# Fitting a minibinder to a pyridoxamine 5'-phosphate oxidase domain

How can one small protein cover oily side chains while satisfying the polar groups beside them? That is the problem posed by this site on a pyridoxamine 5'-phosphate oxidase N-terminal domain-containing protein from Alcaligenaceae. All structures and binding effects here are computed, not measured.

Target: MDLKDIHQQALAFPHQFSSLILATSSLNNIPLSSYACYVYDDHKYYLYLSGLAAHEKNLIENPVASLMFIENEENARQIFARQRLTIQCKVSLIPRDNAVFTQILDKFSDKYGHFIKAIRSLTDFQLFELTPESANYVSGFAKAYDLSGPNLSHIEHKTVK

Starting binder, 91 residues: MNYDIEILASDVIADATARDLDGELRRVRLGMIFRSNGRQYAFAEDLDSPDGEYMLVEAIENVDDPSDFPDAELVELPFEEKRAYAHAIAN

This is the structural model for those sequences.
Amino acid sequence: MDLKDIHQQALAFPHQFSSLILATSSLNNIPLSSYACYVYDDHKYYLYLSGLAAHEKNLIENPVASLMFIENEENARQIFARQRLTIQCKVSLIPRDNAVFTQILDKFSDKYGHFIKAIRSLTDFQLFELTPESANYVSGFAKAYDLSGPNLSHIEHKTVK
Amino acid sequence: MNYDIEILASDVIADATARDLDGELRRVRLGMIFRSNGRQYAFAEDLDSPDGEYMLVEAIENVDDPSDFPDAELVELPFEEKRAYAHAIAN
Repeated sequence: MDLKDIHQQALAFPHQFSSLILATSSLNNIPLSSYACYVYDDHKYYLYLSGLAAHEKNLIENPVASLMFIENEENARQIFARQRLTIQCKVSLIPRDNAVFTQILDKFSDKYGHFIKAIRSLTDFQLFELTPESANYVSGFAKAYDLSGPNLSHIEHKTVK
Repeated sequence: MNYDIEILASDVIADATARDLDGELRRVRLGMIFRSNGRQYAFAEDLDSPDGEYMLVEAIENVDDPSDFPDAELVELPFEEKRAYAHAIAN
């Protein structure tokens, strides 16, 4: 499998998942692991988060995040080399009066159904846009790759030297 | 507050009747059904609202099978209860 095929595999890997693992940090460098439902659109990830949640507070104060998609442990062919994609992102808040808000929340409603429709109008939920800057993809044992550049358009094999 | 949420059905498409805060009957479309502290609730779209607004409804008496929830006597709860449960479920 050449790098072009692996690149497409990495970019498609999130499609298997309805939620993602999220890493955020306070301004005091206190890390938080959490998870969220998401929508992917035009090379970006979108999260609709409760204003009462610690990860939402972190994203407001410190607008960087790491995302992870990882195969379920029960499905792992190689537990020491679980297939996974980790994405480093910059974060922006999307205001309710922006056309992107409506477009993305329509996609959230289609993907997740009535709960999203019920909470969509609650103004103490916020929409975040996560723009990938780099990523690391592991497809198997000793098969690790770095993604970079606009829209993660560049891929290179990560070799141990 | 401890909400003690248990999701009983996540994406139910079933129509029902609920009594709003003014005591008037509304046609509703039930969505997520859940239990909290021994009581049963649903988020429900108000089909009589031109804006497609959602309400939180509570069953006056619990049902044993969530599939019977549309037949329960349903009553709208105040907006602040809807907000509180939305945040409890989302966290």

The target offers a helical stretch carrying His114, Phe115, Lys117 and Ala118, followed by Leu122, Asp124 and Phe125, with Ser50, Leu52 and Ala53 nearby. Every replacement is made in the binder, and each design is built from and compared with the incumbent, the best so far.

## Phenylalanine in place of Met32

Problem: Met32, on the third strand, rests against target Phe115. How does a ring compare?

Solution: Computed binding goes up sharply, making this the incumbent. Phe32 keeps the same partner, probably with a firmer aromatic fit. Target His114 trades its hydrogen bond with binder Tyr54 for bonds to the backbone of binder Gly31 and Phe43, and packs against binder Val12.

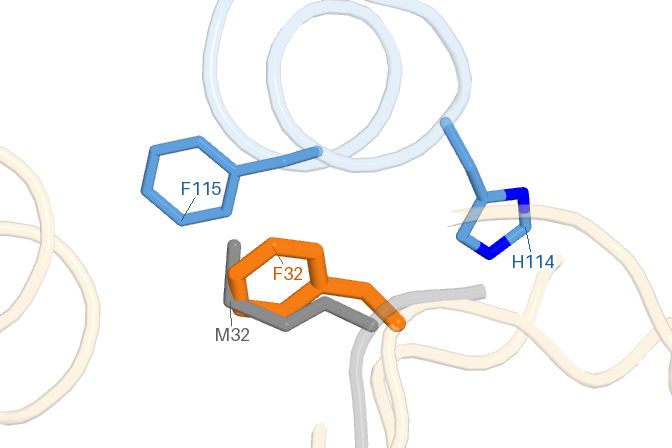
Phenylalanine in place of Met32 near target His114 and Phe115, with the old side chain gray, the new orange and the target blue. Here and below, any dashes link polar atoms that lie close in one sampled model; the discussion ignores those that don't recur across predictions.

## Asparagine in place of Asp11, leucine in place of Ala44, serine in place of Arg83

Problem: Asp11 and Ala44 graze target His114, while Arg83, on the second helix, forms a salt bridge with target Asp124. What follows?

Solution: Predicted affinity is much lower. Ser83 cannot form the bridge, a plausible cost, though His114 also loses its bonds to the binder backbone.

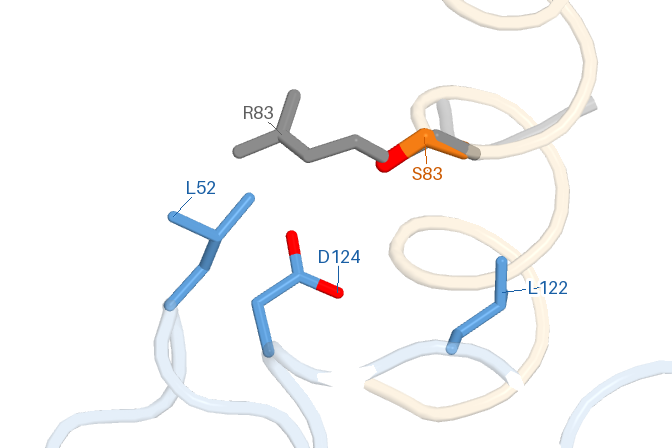
Serine in place of Arg83, with target Leu52, Leu122 and Asp124.

## Isoleucine in place of Leu30, glutamine in place of Phe43, tyrosine in place of Glu45

Problem: Strand residue Phe43 covers target Phe115 and Ala118; Leu30 and Glu45 skim target His114. How does this sheet fare?

Solution: The set is predicted to diminish binding greatly. Gln43 reaches the same patch, but its amide probably suits it poorly. Several His114 contacts also disappear.

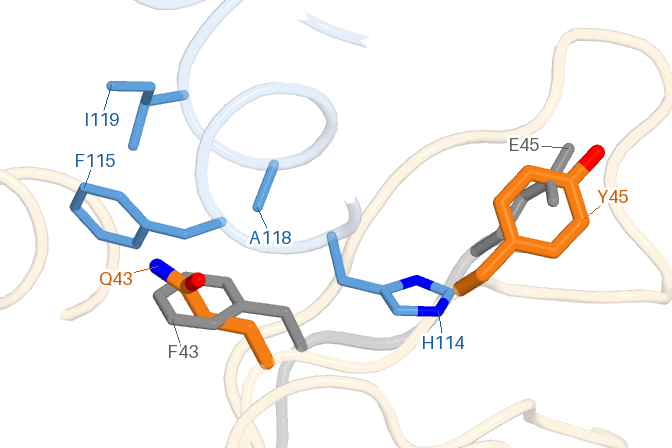
Replacements at Phe43 and Glu45, with target His114, Phe115, Ala118 and Ile119.

## Glutamine in place of Phe43, isoleucine in place of Phe79, phenylalanine in place of Asn91

Problem: Phe43 lies on target Phe115 and Ala118, Phe79 meets target Leu122, and Asn91 hydrogen-bonds to target Ser50. What happens when all three change?

Solution: Computed binding goes down steeply, with no trustworthy placement of the binder. Removing two interface rings may contribute, but the contacts cannot be read.

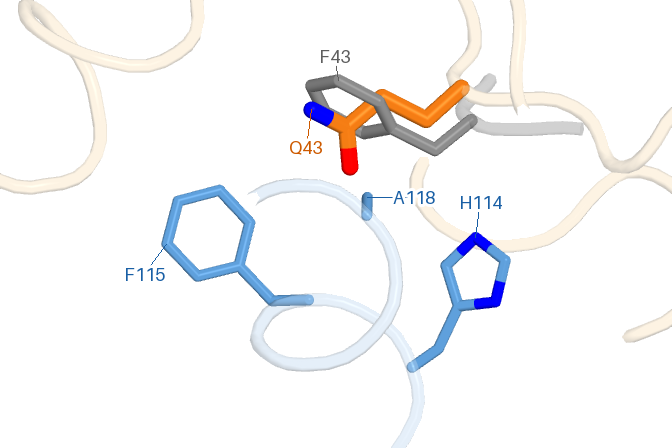
Glutamine in place of Phe43, with target His114, Phe115 and Ala118.

## Serine in place of Glu80

Problem: Glu80, on the second helix, has no lasting target contact. Does its charge matter?

Solution: The replacement is predicted to be neutral, and the incumbent stays. Ser80 is equally uninvolved, although binder Lys82 gains a hydrogen bond to the backbone of target Ala118.

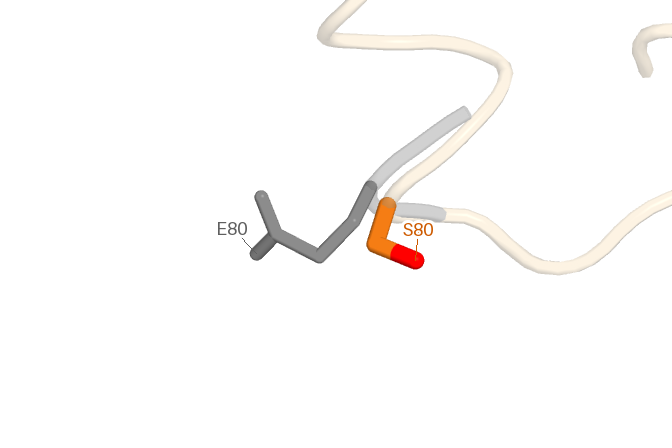
Serine in place of Glu80, with no target residue close enough to draw.

## Tyrosine in place of Phe32 and Phe79, aspartate in place of His87

Problem: The rings touch target Phe115 and Leu122. His87 hydrogen-bonds to target Ser50 and Asp124 and nestles against target Leu52 and Phe125. What does added polarity do?

Solution: It is expected to reduce affinity severely. Both tyrosines keep their partners, but Asp87 loses Asp124 and Phe125. Repulsion between the aspartates is plausible, though the hydroxyls may also cost something.

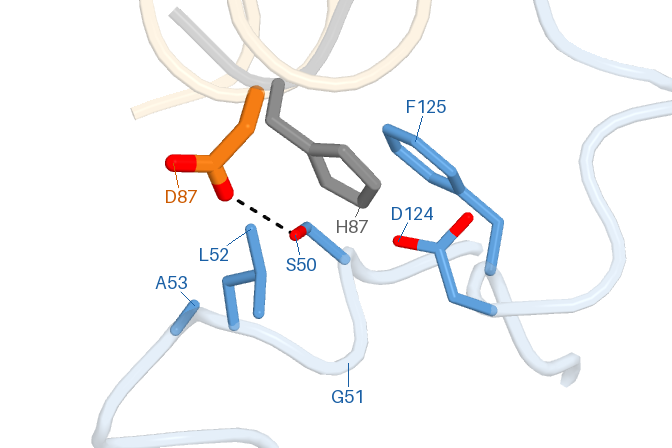
Aspartate in place of His87, with target Ser50, Leu52, Asp124 and Phe125.

## Methionine in place of Tyr54

Problem: Tyr54, on the fifth strand, lies across target His114, Lys117 and Ala118. How does a flexible chain compare?

Solution: Predicted affinity is lower. Met54 touches all three, and binder Glu45 gains a salt bridge to Lys117, but binder Ala86 leaves target Ile119 and Phe125. Tyrosine may seat the binder better.

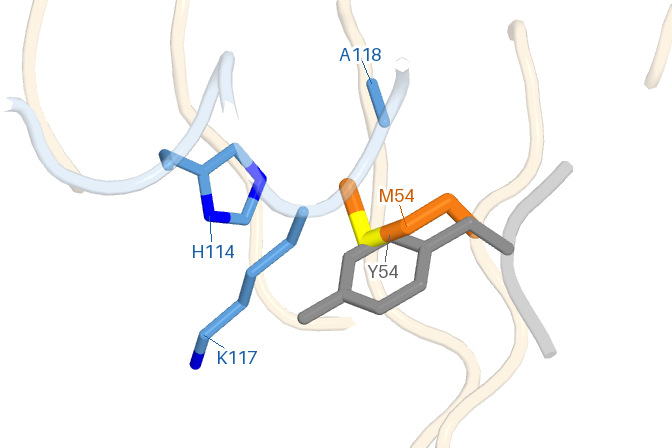
Methionine in place of Tyr54, with target His114, Lys117 and Ala118.

## Methionine in place of Arg83, leucine in place of Ala86, glutamine in place of Asn91

Problem: Arg83 pairs with target Asp124, Ala86 sits against target Ile119 and Phe125, and Asn91 bonds to target Ser50. How does this remodelled end fare?

Solution: It is predicted to be highly deleterious, and no reliable complex emerges. Lost charge pairing and crowding by Leu86 are possible causes.

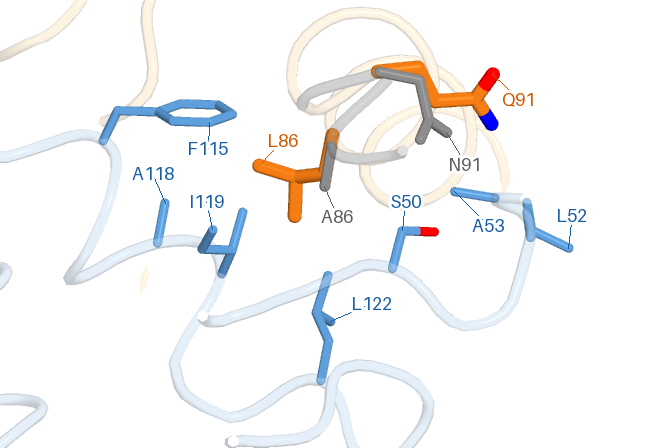
Replacements at Ala86 and Asn91, with target residues including Ser50, Phe115 and Ile119.

## Leucine in place of Phe32, valine in place of Pro66, lysine in place of Arg83

Problem: Phe32 meets target Phe115, Arg83 pairs with target Asp124, and Pro66 is outside the interface. Are these side chains interchangeable?

Solution: Computed binding goes down substantially. Leu32 still touches Phe115 and Lys83 keeps the bridge, but target His114 loses its bonds to the binder backbone. Shape may matter beyond charge and oiliness.

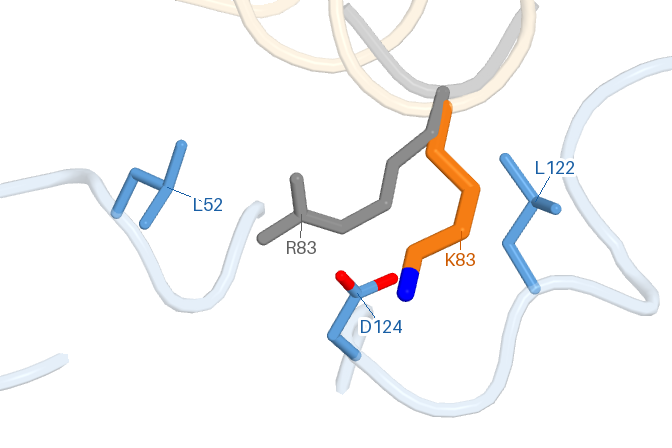
Lysine in place of Arg83, with target Leu52, Leu122 and Asp124.

## Valine in place of Asn91

Problem: The terminal Asn91 hydrogen-bonds to target Ser50. What is that bond worth?

Solution: Predicted affinity is essentially unchanged, so the incumbent stands. Val91 instead leans on target Ala53, suggesting that the bond is dispensable or offset by packing.

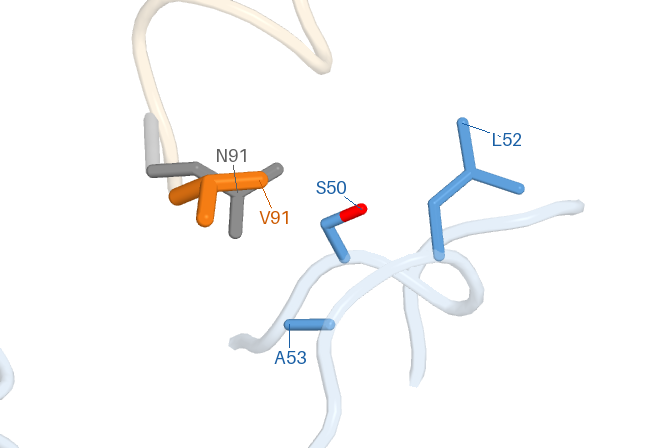
Valine in place of Asn91, with target Ser50, Leu52 and Ala53.

## Lysine in place of Val12, glutamine in place of Leu30, methionine in place of Ala44

Problem: Loop residue Val12 packs against target His114, which Leu30 and Ala44 only brush. How does the histidine take to new neighbours?

Solution: The trio is expected to reduce affinity. Lys12 hardly reaches His114, whose bonds to the binder backbone vanish. New hydrogen bonds, from binder Glu53 to target Ser121 and binder Tyr54 to His114, apparently fail to compensate.

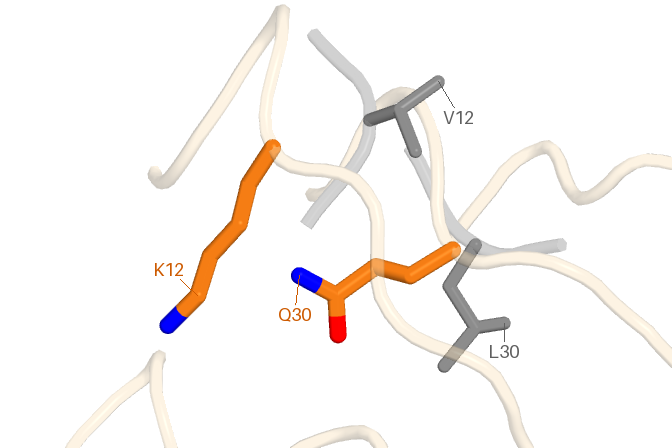
Replacements at Val12 and Leu30, with the old binder laid onto the new pose and no target residue close enough to draw.

## Glutamate in place of Phe32, serine in place of Lys82, valine in place of Ile89

Problem: Phe32 and Ile89 both contact target Phe115; Lys82 grazes target Ala118, Ser121 and Leu122. What is the combined effect?

Solution: Predicted affinity is far lower. Val89 retains Phe115, Glu32 scarcely meets it, and Ser82 loses contact. A carboxylate beside this oily ring is a likely liability.

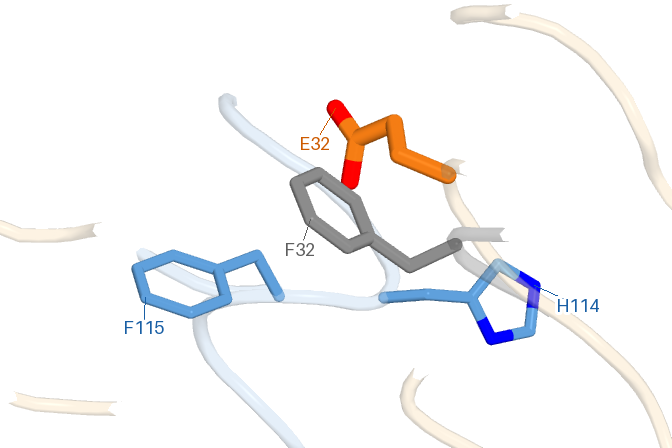
Glutamate in place of Phe32, with target His114 and Phe115.

## Glutamate in place of Asp11, aspartate in place of Ile13, alanine in place of Pro70

Problem: Asp11 brushes target Gly113 and His114; Ile13 and Pro70 make no steady contact. Where does this lead?

Solution: The combination is predicted to boost binding and becomes the incumbent. Glu11 packs on Gly113 and bonds to the His114 backbone. Binder Asp13, Tyr54 and the Val12 backbone also hydrogen-bond to His114, superseding the bonds from Gly31 and Phe43. This network probably explains the gain, though no replacement is isolated.

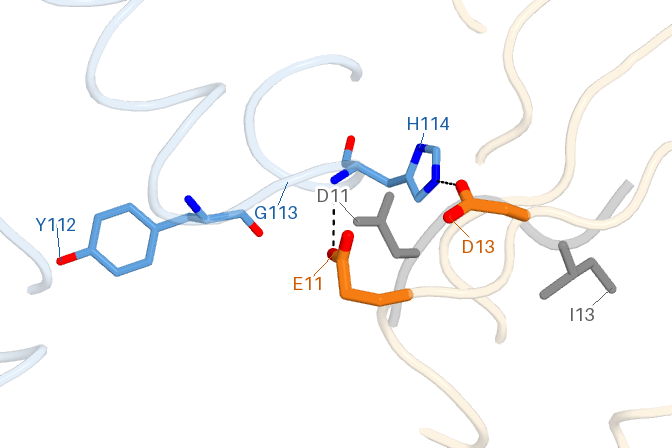
Replacements at Asp11 and Ile13, with target Tyr112, Gly113 and His114.

## Tryptophan in place of Glu11, threonine in place of Leu30, methionine in place of Phe32

Problem: Glu11 bonds to the backbone of target His114, Leu30 skims that residue, and Phe32 meets target Phe115. What does relocating aromatic bulk do?

Solution: It is predicted to be strongly deleterious. Trp11 packs on target Tyr112 and Gly113 but loses the bond. Met32 still touches Phe115, yet reverses an earlier gain and probably shares the blame.

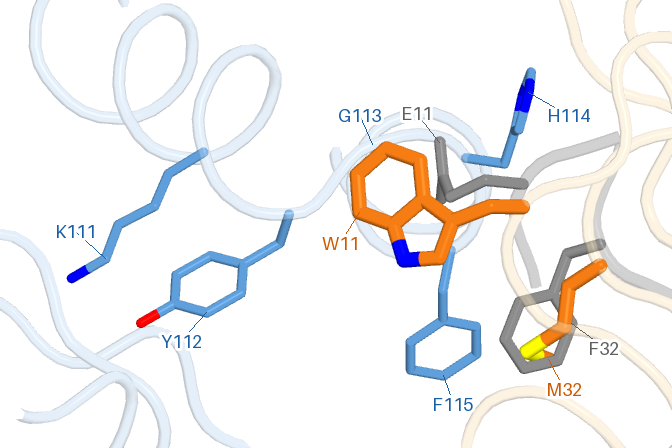
Replacements at Glu11 and Phe32, with target Tyr112, Gly113, His114 and Phe115.

## Phenylalanine in place of Tyr54

Problem: Tyr54 hydrogen-bonds to target His114 and packs against it, Lys117 and Ala118. How much does one hydroxyl matter?

Solution: Computed binding goes down dramatically. Phe54 keeps Lys117 and Ala118 but loses His114, as do the hydrogen bonds from binder Val12 and Asp13. The hydroxyl appears to organize the network.

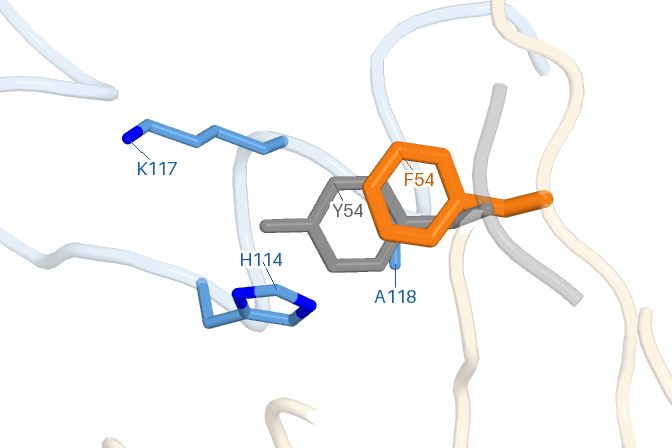
Phenylalanine in place of Tyr54, with target His114, Lys117 and Ala118.

## Glycine in place of Ala9, isoleucine in place of Gln40, phenylalanine in place of Lys82

Problem: Ala9 and Gln40 lie outside the interface, while Lys82 just reaches target Ala118 and Ser121. How do these changes fare?

Solution: They are expected to enhance affinity, giving a new incumbent. Phe82 covers target Ala118 and Leu122, a likely source of the gain, although Gly9 and Ile40 could act indirectly. Target His114 loses its bond to binder Val12 but packs against binder Glu11.

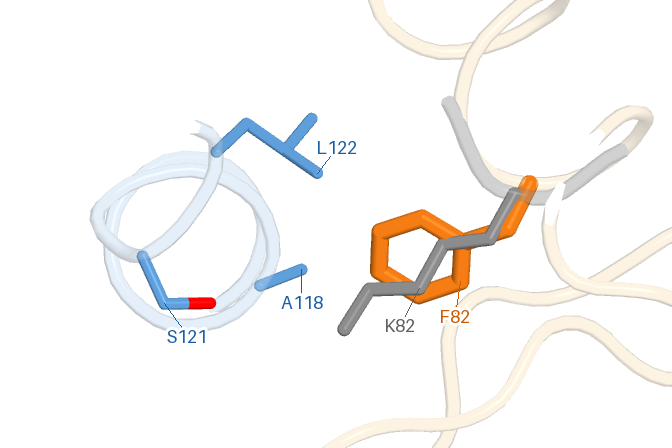
Phenylalanine in place of Lys82, with target Ala118, Ser121 and Leu122.

## Aspartate in place of Glu11, asparagine in place of Glu45, phenylalanine in place of Tyr54

Problem: Glu11 and Tyr54 both pack against and hydrogen-bond to target His114, which Glu45 grazes. What does trimming them do?

Solution: The set is predicted to diminish binding. Asp11 keeps its bond but loses its packing. Phe54 cannot hydrogen-bond, and binder Asp13 again lets go of His114, consistent with an organizing role for the hydroxyl.

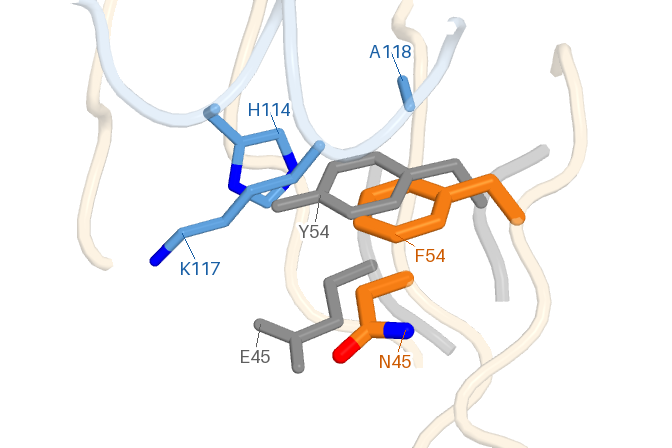
Replacements at Tyr54 and Glu45, with target His114, Lys117 and Ala118.

## What this target wants

The best design carries Gly9, Glu11, Asp13, Phe32, Ile40, Ala70 and Phe82. Its interface is confidently modelled, and its predicted affinity is far higher than the starting binder's.

Final binder: MNYDIEILGSEVDADATARDLDGELRRVRLGFIFRSNGRIYAFAEDLDSPDGEYMLVEAIENVDDPSDFADAELVELPFEEFRAYAHAIAN

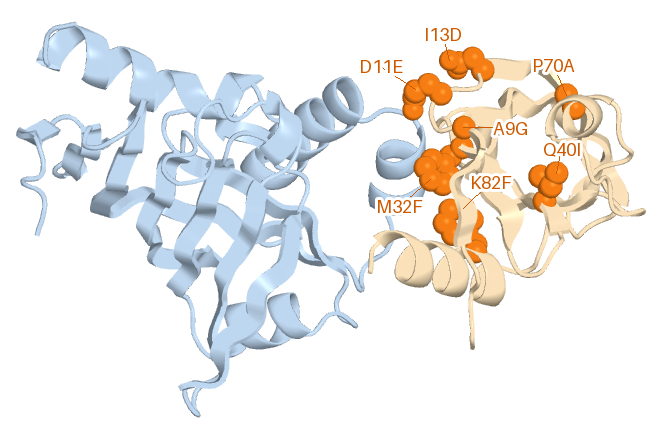
The final complex, target pale blue and binder pale orange, with side chains that differ from the start as orange spheres.

The predictions favor nonpolar cover for target Phe115, Ala118, Leu122 and Phe125. Binder phenylalanines at 32, 43, 79 and 82 supply it, alongside Ala86, Ile89 and Ala90. Around target His114, they favor hydrogen bonds from binder Glu11, Asp13 and Tyr54. At target Asp124, they favor binder Arg83 for charge pairing and His87, which also reaches target Ser50. Phe32 and Tyr54 have the clearest support, since both positions are tested alone.

Binder positions 80 and 91 tolerate serine and valine, respectively. The predictions argue against losing the Tyr54 hydroxyl and, less certainly because those replacements come in groups, against polar side chains at 32 or 43, bulk at 86, acid at 87 and replacing Arg83.